# Fitting a nanobody to a phage connector protein

How does a binder cover exposed hydrophobic side chains while accommodating the charges around them? That is the problem posed by a largely helical site on the phage gp6-like head-tail connector protein from Brucella, where leucine and tryptophan lie among arginines and glutamates.

Target sequence: MAVDLDRLKRHLRIEFDDEDTELEGYLAAAQGSALRYMNRDAVPAGAEAEVDAAILLIAGDLHENRERQSTVELFENRSARWLLDPYRLLRV

Starting nanobody: QVQLVESGGGLVQAGGSLRLSCAASGFTLSDYLVAWFRRAPGKEREFVAAIIVRGGDTFYTDSVKGRFTISRDHAKNTVSLQMNSLRPEDTAVYYCAAVPLKNDESVPPAYWGQGTRVTVSA

Predicted complex (target, then binder):
């Protein structure tokens, strides 16, 4: 995964280290969400750039939604789903 | 009226350069991911590059890394694709798409341009 803490912090415009542990948790959760959405164990060959973009977007949403007190679906970002849809394996 | 319009395509010799532009009217790209795709004759559409416009983070498919650069201009409400060291296999119709960063059911899932043709001769 080429999306690291520094890229996420730039995406969110965070300049301090206070939230680093939480932000790394969001990246891990975002990677897991992307794989579950695609129904895959690993990023498909050739999809790395699109999946990395989706991971960044999902992690950003998790951070923005961190203060909500409602049931949160793992993944509602339309841009991220749009990027991942070509790689999605549907179950029968 | 909401539109994405591509420009900058044309005929170029291998090793040459072209700069494609994707201009939005009727909406602001700063809240969008903008991506370039291409479709060569007889092939499926292929991801080329993307930019998250507000923060400027970029993503490239491996075959264009080091040769193509995606960039944004907030004032002009455009995204550009600078294509250097062009090869015949880059020949395709290039499309830009804008996808909202946030869920917003009042807008379509994506806006698409009509495409601009790039032909790279040997």
């Amino acid at each position: 995964m080429a999306v690291d803490l520094d890229r996420l912090k730039r995406h969110l415009r965070i300049e301090f280290d206070d939230e680093d542990t939480e932000l790394e948790g969001y990246l891990a959760a975002a990677q897991g969400s992307a794989l579950r959405y695609m129904n895959r164990d690993a990023v498909p060959a050739g999809a790395e750039a699109e999946v990395d973009a989706a991971i960044l977007l999902i992690a950003g949403d998790l951070h923005e939604n961190r203060e909500r007190q409602s049931t949160v679906e793992l993944f509602e970002n339309r841009s991220a789903r749009w990027l991942l849809d070509p790689y999605r394996l549907l179950r029968v | 009226q909401v539109q994405l319009v591509e420009s900058g395509g044309g005929l170029v010799q291998a090793g040459g350069s072209l700069r494609l532009s994707c201009a939005a009217s009727g909406f602001t790209l700063s809240d969008y991911l903008v991506a370039w795709f291409r479709r060569a004759p007889g092939k499926e559409r292929e991801f080329v590059a993307a930019i998250i416009v507000r923060g400027g983070d970029t993503f490239y498919t491996d075959s264009v890394k080091g040769r193509f650069t995606i960039s944004r201009d907030h004032a002009k409400n455009t995204v550009s694709l600078q294509m250097n060291s062009l090869r015949p296999e880059d020949t395709a119709v290039y499309y830009c798409a804008a996808v909202p960063l946030k869920n917003d059911e009042s807008v379509p899932p994506a806006y698409w341009g009509q495409g601009t043709r790039v032909t790279v001769s040997a």

All structures here are computed, and each outcome is a prediction from the modelled interface rather than a measurement. Numbering is sequential along each chain, not by an antibody scheme. Each mutant is made from and compared with the working design, the best so far. Residues belong to the nanobody unless marked as the target's.

## CDR2 and its neighbouring loops

Problem: What follows from p.Leu33Ile in CDR1 with p.Asp57Ile in CDR2?

Solution: The pair is predicted to be harmless, but is not kept. Position 57 trades its salt bridge to target Arg7 for packing against target Arg10 and His11, perhaps an even exchange. Position 33 stays in marginal contact.

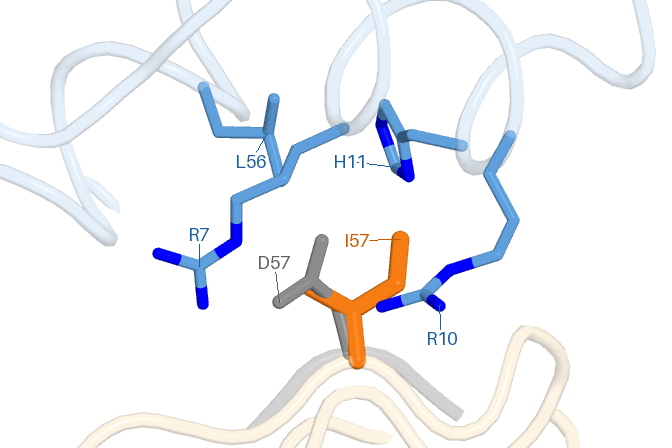
The p.Asp57Ile site, with the old side chain gray, the new one orange, and target Arg7, Arg10, His11 and Leu56 blue. In every panel, a dashed line is a polar contact in that particular model; the discussion ignores those that don't recur across predictions.

Problem: What does p.Val99Asn do in CDR3?

Solution: Predicted affinity hardly moves, so valine stays. Both residues rest against target Ser79 and Trp82 and hydrogen-bond to that serine through the backbone, which may explain why added polarity matters little.

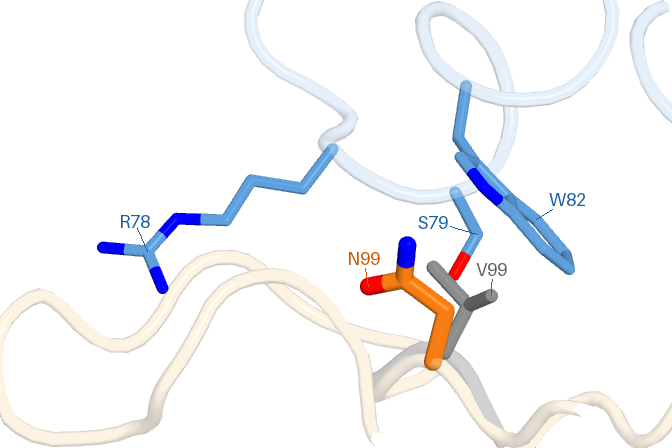
The p.Val99Asn site beside target Arg78, Ser79 and Trp82.

Problem: How does p.Phe59Asp in CDR2 fare?

Solution: It is predicted to impair binding severely. The ring lies against target Arg7, Ala49, Asp52, Ala53 and Leu56. The mutant cannot be placed reliably, plausibly because aspartate removes that packing and brings negative charge near target Asp52.

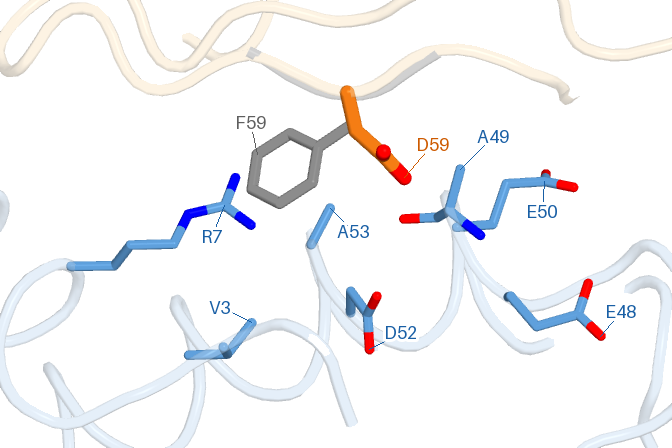
The p.Phe59Asp mutant laid onto the earlier pose, near target Arg7, Asp52 and Ala53.

Problem: And p.Phe59Val, at the same position?

Solution: Predicted affinity decreases sharply. No dependable complex emerges. Valine is nonpolar but short, suggesting that this position needs reach as well as hydrophobicity.

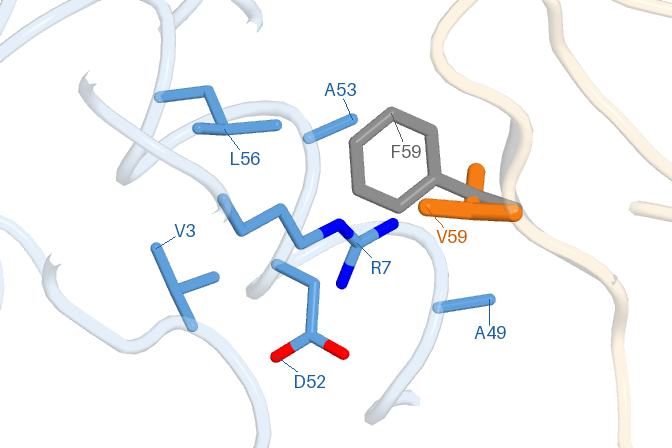
The p.Phe59Val site beside target Arg7, Ala53 and Leu56.

## CDR3 and combinations across the site

Problem: What comes of p.Ala97Met with p.Asn103Arg in CDR3?

Solution: This mutant is less likely to bind, by the model. Position 97 still meets target Trp82, while 103 swaps a hydrogen bond to the backbone of target Glu76 for a salt bridge with that residue. These contacts do not explain the loss.

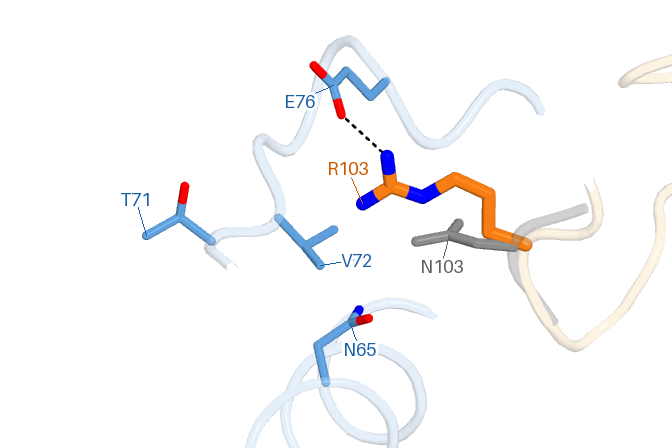
The p.Asn103Arg site near target Asn65 and Glu76, with the old binder laid onto the new pose.

Problem: How do p.Leu33Ser and p.Ala35Lys in CDR1 combine with p.Val99Trp and p.Asp104Asn in CDR3?

Solution: The set is predicted to be very harmful. Ala35 and Val99 both adjoin target Trp82, so larger replacements may crowd it. Without a trustworthy structure, no single mutation can be blamed.

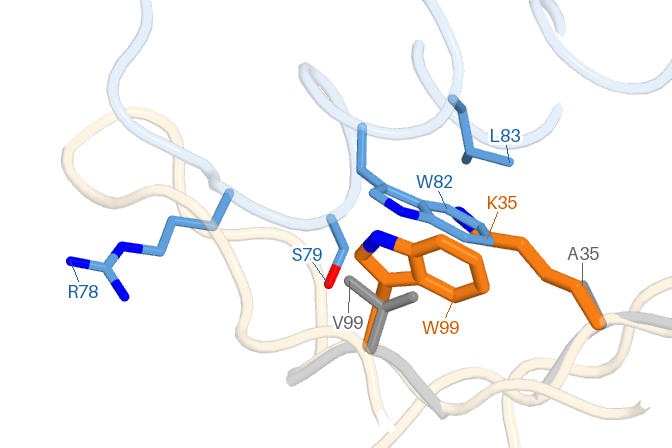
Mutations p.Val99Trp and p.Ala35Lys laid onto the earlier pose, near target Ser79, Trp82 and Leu83.

Problem: What about p.Asp57Asn and p.Phe59Asp in CDR2, plus p.Leu101Met and p.Pro109Leu in CDR3?

Solution: Predicted affinity decreases steeply, and the binding geometry is unresolved. Aspartate at 59 could suffice, given its effect alone, although neutralizing Asp57 also removes the charge that pairs with target Arg7.

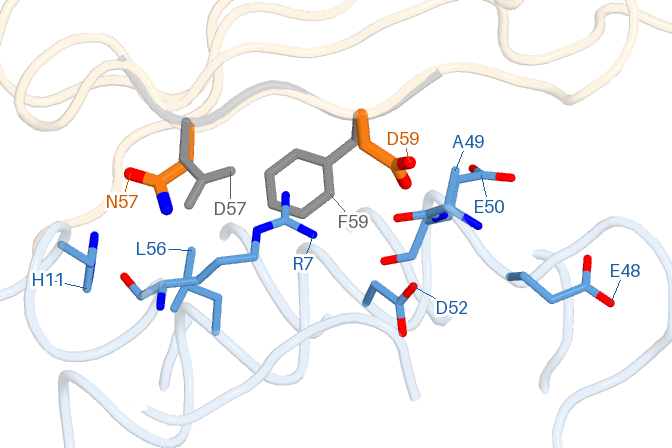
Mutations p.Phe59Asp and p.Asp57Asn laid onto the earlier pose, near target Arg7, Asp52 and Leu56.

Problem: What happens with p.Leu33Gly in CDR1 and p.Arg54Gln in CDR2?

Solution: By the model, binding becomes far less likely, with no convincing placement. Glutamine should relieve repulsion from target Arg13, but Arg54 also packs there, and glycine may loosen CDR1. The effects cannot be separated.

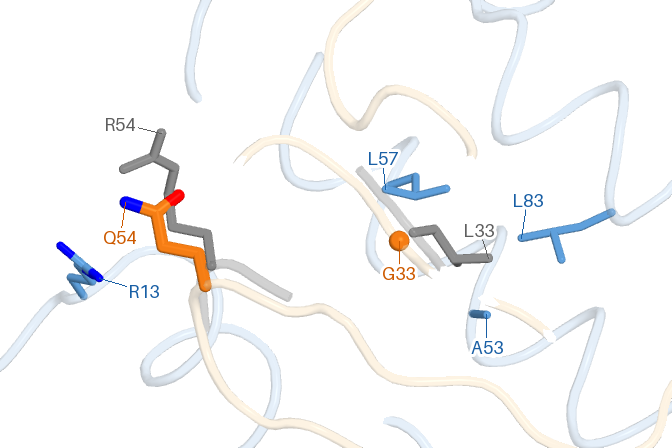
Mutations p.Arg54Gln and p.Leu33Gly with target Arg13, Ala53, Leu57 and Leu83.

Problem: How does p.Phe59Val behave alongside p.Asn103Asp?

Solution: Together they are predicted to impair binding greatly. The complex is uncertain, as with Val59 alone, so losing the ring is probably enough. Asp103 might also repel target Glu76.

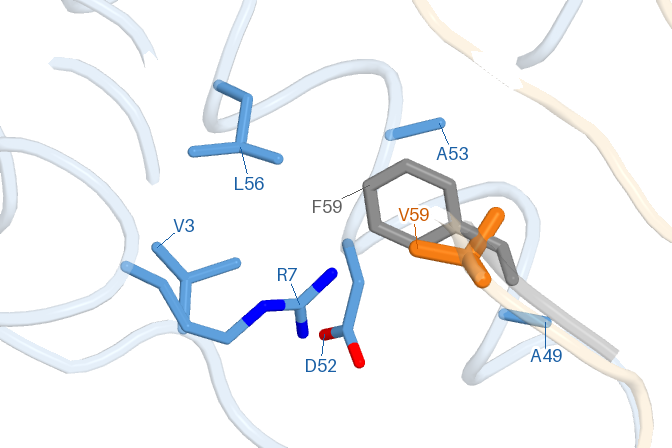
The p.Phe59Val site among target Ala49, Asp52, Ala53 and Leu56.

Problem: What if CDR3 takes p.Pro100Ser, p.Lys102Arg, p.Asn103Trp and p.Ala110Phe?

Solution: A large decrease in predicted affinity follows. Asn103 lies against target Glu76 and Ala110 against target Trp82, where aromatic replacements may not fit, but no reliable structure confirms this.

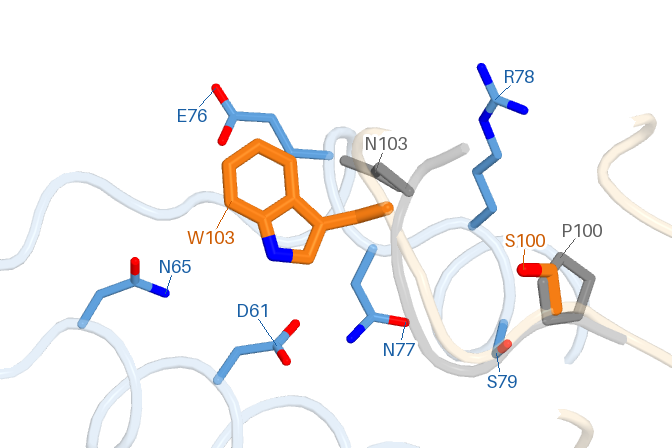
Mutations p.Asn103Trp and p.Pro100Ser near target Glu76, Asn77, Arg78 and Ser79.

Problem: What results from p.Asp57Tyr in CDR2 with p.Val99Trp, p.Lys102His and p.Glu105Asp in CDR3?

Solution: The combination is predicted to be strongly harmful, and its orientation is unclear. Tyrosine cannot keep the salt bridge to target Arg7, and Trp99 may crowd target Trp82. Neither cause is isolated.

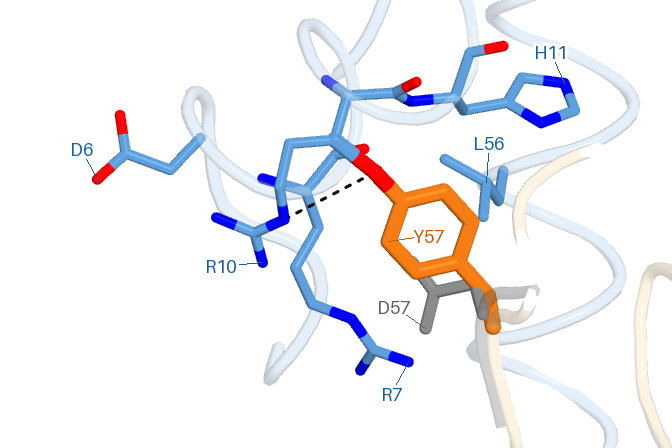
The p.Asp57Tyr site beside target Arg7, Arg10, His11 and Leu56.

Problem: How do p.Pro100Ala and p.Asn103Gly in CDR3 fare?

Solution: They are predicted to improve binding, and both enter the working design. Ala100 keeps the backbone hydrogen bond to target Ser79, while Gly103 gives up the bond to target Glu76. Pro109 gains packing on target Trp82 as Ala97 loses it, and framework Phe37 reaches target Glu50. A more flexible loop may settle better, though the credit belongs to the pair.

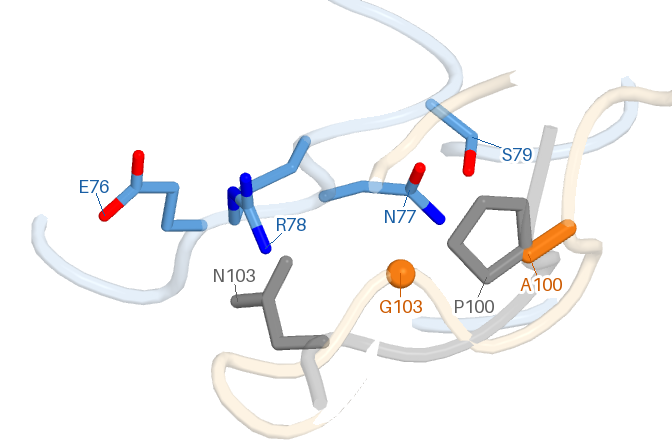
Mutations p.Asn103Gly and p.Pro100Ala beside target Glu76, Asn77, Arg78 and Ser79.

Problem: What follows from p.Asp57Glu in CDR2 with p.Glu105Pro, p.Pro109Val and p.Ala110Pro in CDR3?

Solution: Predicted affinity increases, and all four are carried forward. The longer Glu57 forms salt bridges with target Arg7 and Arg10, where aspartate reaches only the former. Pro105 gains a backbone hydrogen bond to target Arg78, and positions 109 and 110 stay against target Trp82. The new polar contacts may outweigh packing lost at target Glu50 and Leu57.

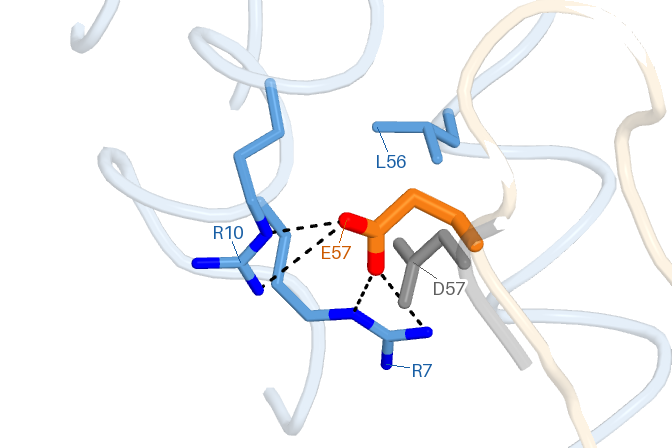
The p.Asp57Glu site beside target Arg7, Arg10 and Leu56.

## Individual side chains around the target helices

Problem: What does p.Ser106Arg do in CDR3?

Solution: It is predicted to be harmless, and is not adopted. Either side chain only grazes target Arg78, so the added charge probably has little to act on.

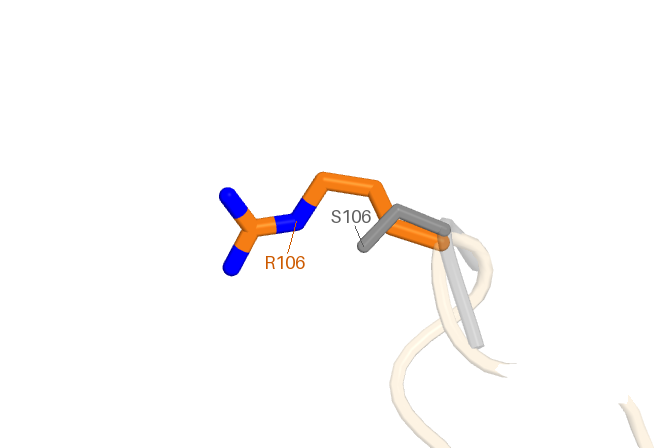
The p.Ser106Arg site, with no target residue near enough to draw.

Problem: How does p.Leu33Trp in CDR1 fare?

Solution: The mutant is much less likely to bind, by the model, and has no credible docking arrangement. Leucine lightly brushes target Ala53, Leu57 and Leu83, but that space may be too small for an indole.

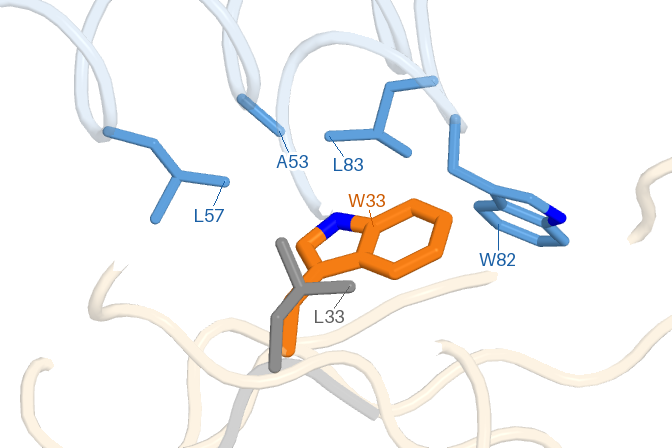
The p.Leu33Trp site among target Ala53, Leu57, Trp82 and Leu83.

Problem: What is the effect of p.Phe59Leu in CDR2?

Solution: Predicted affinity decreases. Leucine holds target Ala49, Asp52 and Ala53 but loses target Arg7 and Leu56, and neighbouring Glu57 also loses packing. It seems a partial substitute for the ring, closer than valine or aspartate.

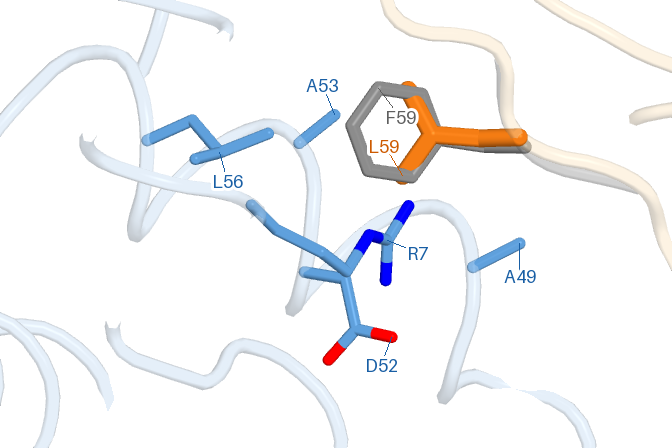
The p.Phe59Leu site beside target Arg7, Ala49, Asp52, Ala53 and Leu56.

Problem: What about p.Val109Gln in CDR3?

Solution: Predicted affinity is about level, so valine remains. Glutamine keeps target Arg78 but leaves target Trp82, and Leu101 loses its backbone bond to target Asn77. New packing by Leu33 and Ala35 on that tryptophan may compensate.

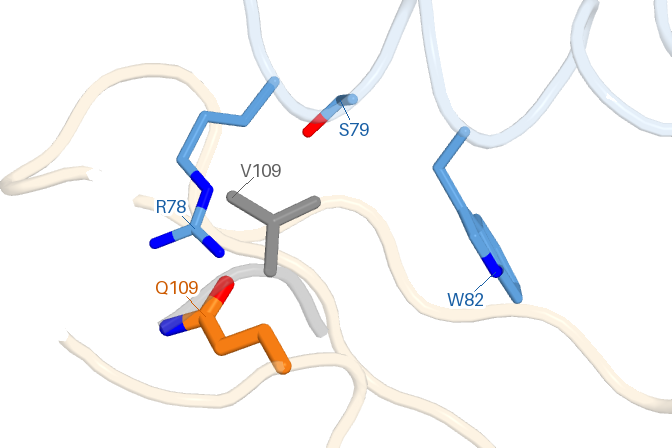
The p.Val109Gln site near target Arg78, Ser79 and Trp82.

Problem: What comes of p.Val99Ala in CDR3?

Solution: The mutation is predicted to be helpful and joins the working design. Alanine still touches target Ser79 and Trp82, and Val109 now reaches that serine, while Phe59 loses target Ala49. A smaller residue may let the loop sit closer, consistent with neutral asparagine and the poor predictions for combinations containing Trp99.

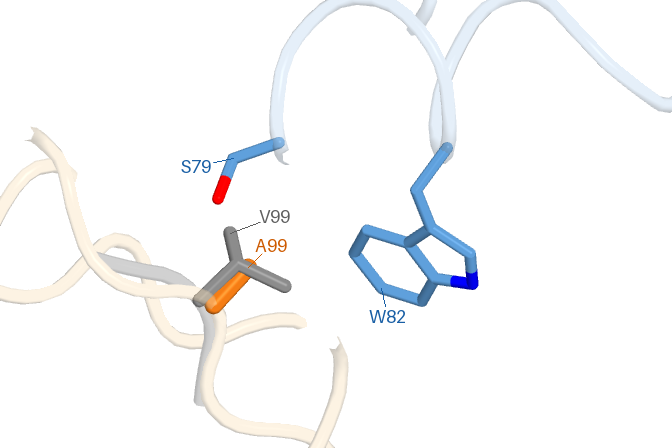
The p.Val99Ala site beside target Ser79 and Trp82.

## The whole interface

The best design carries p.Asp57Glu, p.Val99Ala, p.Pro100Ala, p.Asn103Gly, p.Glu105Pro, p.Pro109Val and p.Ala110Pro. By the model, it is far more likely to bind than the starting nanobody, and its interface is predicted with confidence.

Final sequence: QVQLVESGGGLVQAGGSLRLSCAASGFTLSDYLVAWFRRAPGKEREFVAAIIVRGGETFYTDSVKGRFTISRDHAKNTVSLQMNSLRPEDTAVYYCAAAALKGDPSVPVPYWGQGTRVTVSA

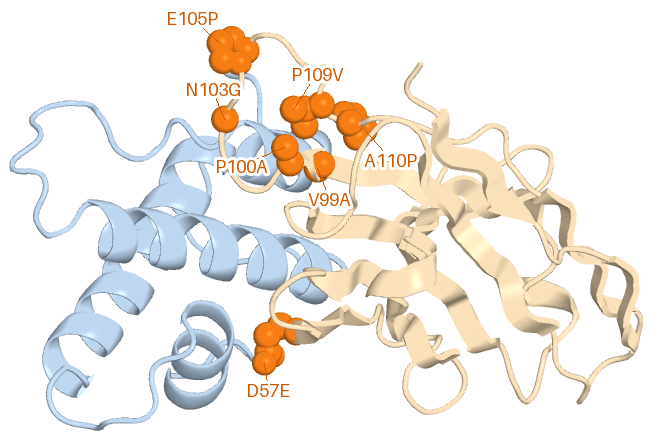
The final complex, with the target pale blue, the nanobody pale orange and the mutated side chains as orange spheres.

In CDR2, the predictions favor phenylalanine at 59, spread across target Arg7, Asp52, Ala53 and Leu56. Glutamate at 57 complements target Arg7 and Arg10, although its predicted benefit appears only in combination.

Around target Trp82, they favor compact nonpolar residues at 97, 99, 109 and 110, alongside framework Phe37 and Trp112; alanine at 99 has the most direct support. CDR3 also makes backbone hydrogen bonds from 100, 101, 104 and 107 to the target stretch Asn77 to Ser79, and Lys102 pairs with target Glu64.

The predictions argue against shrinking or charging position 59 and against tryptophan at 33. Less certainly, because the evidence comes from combinations, they disfavor very small residues at 33 and added bulk at 35, 97, 99 or 103.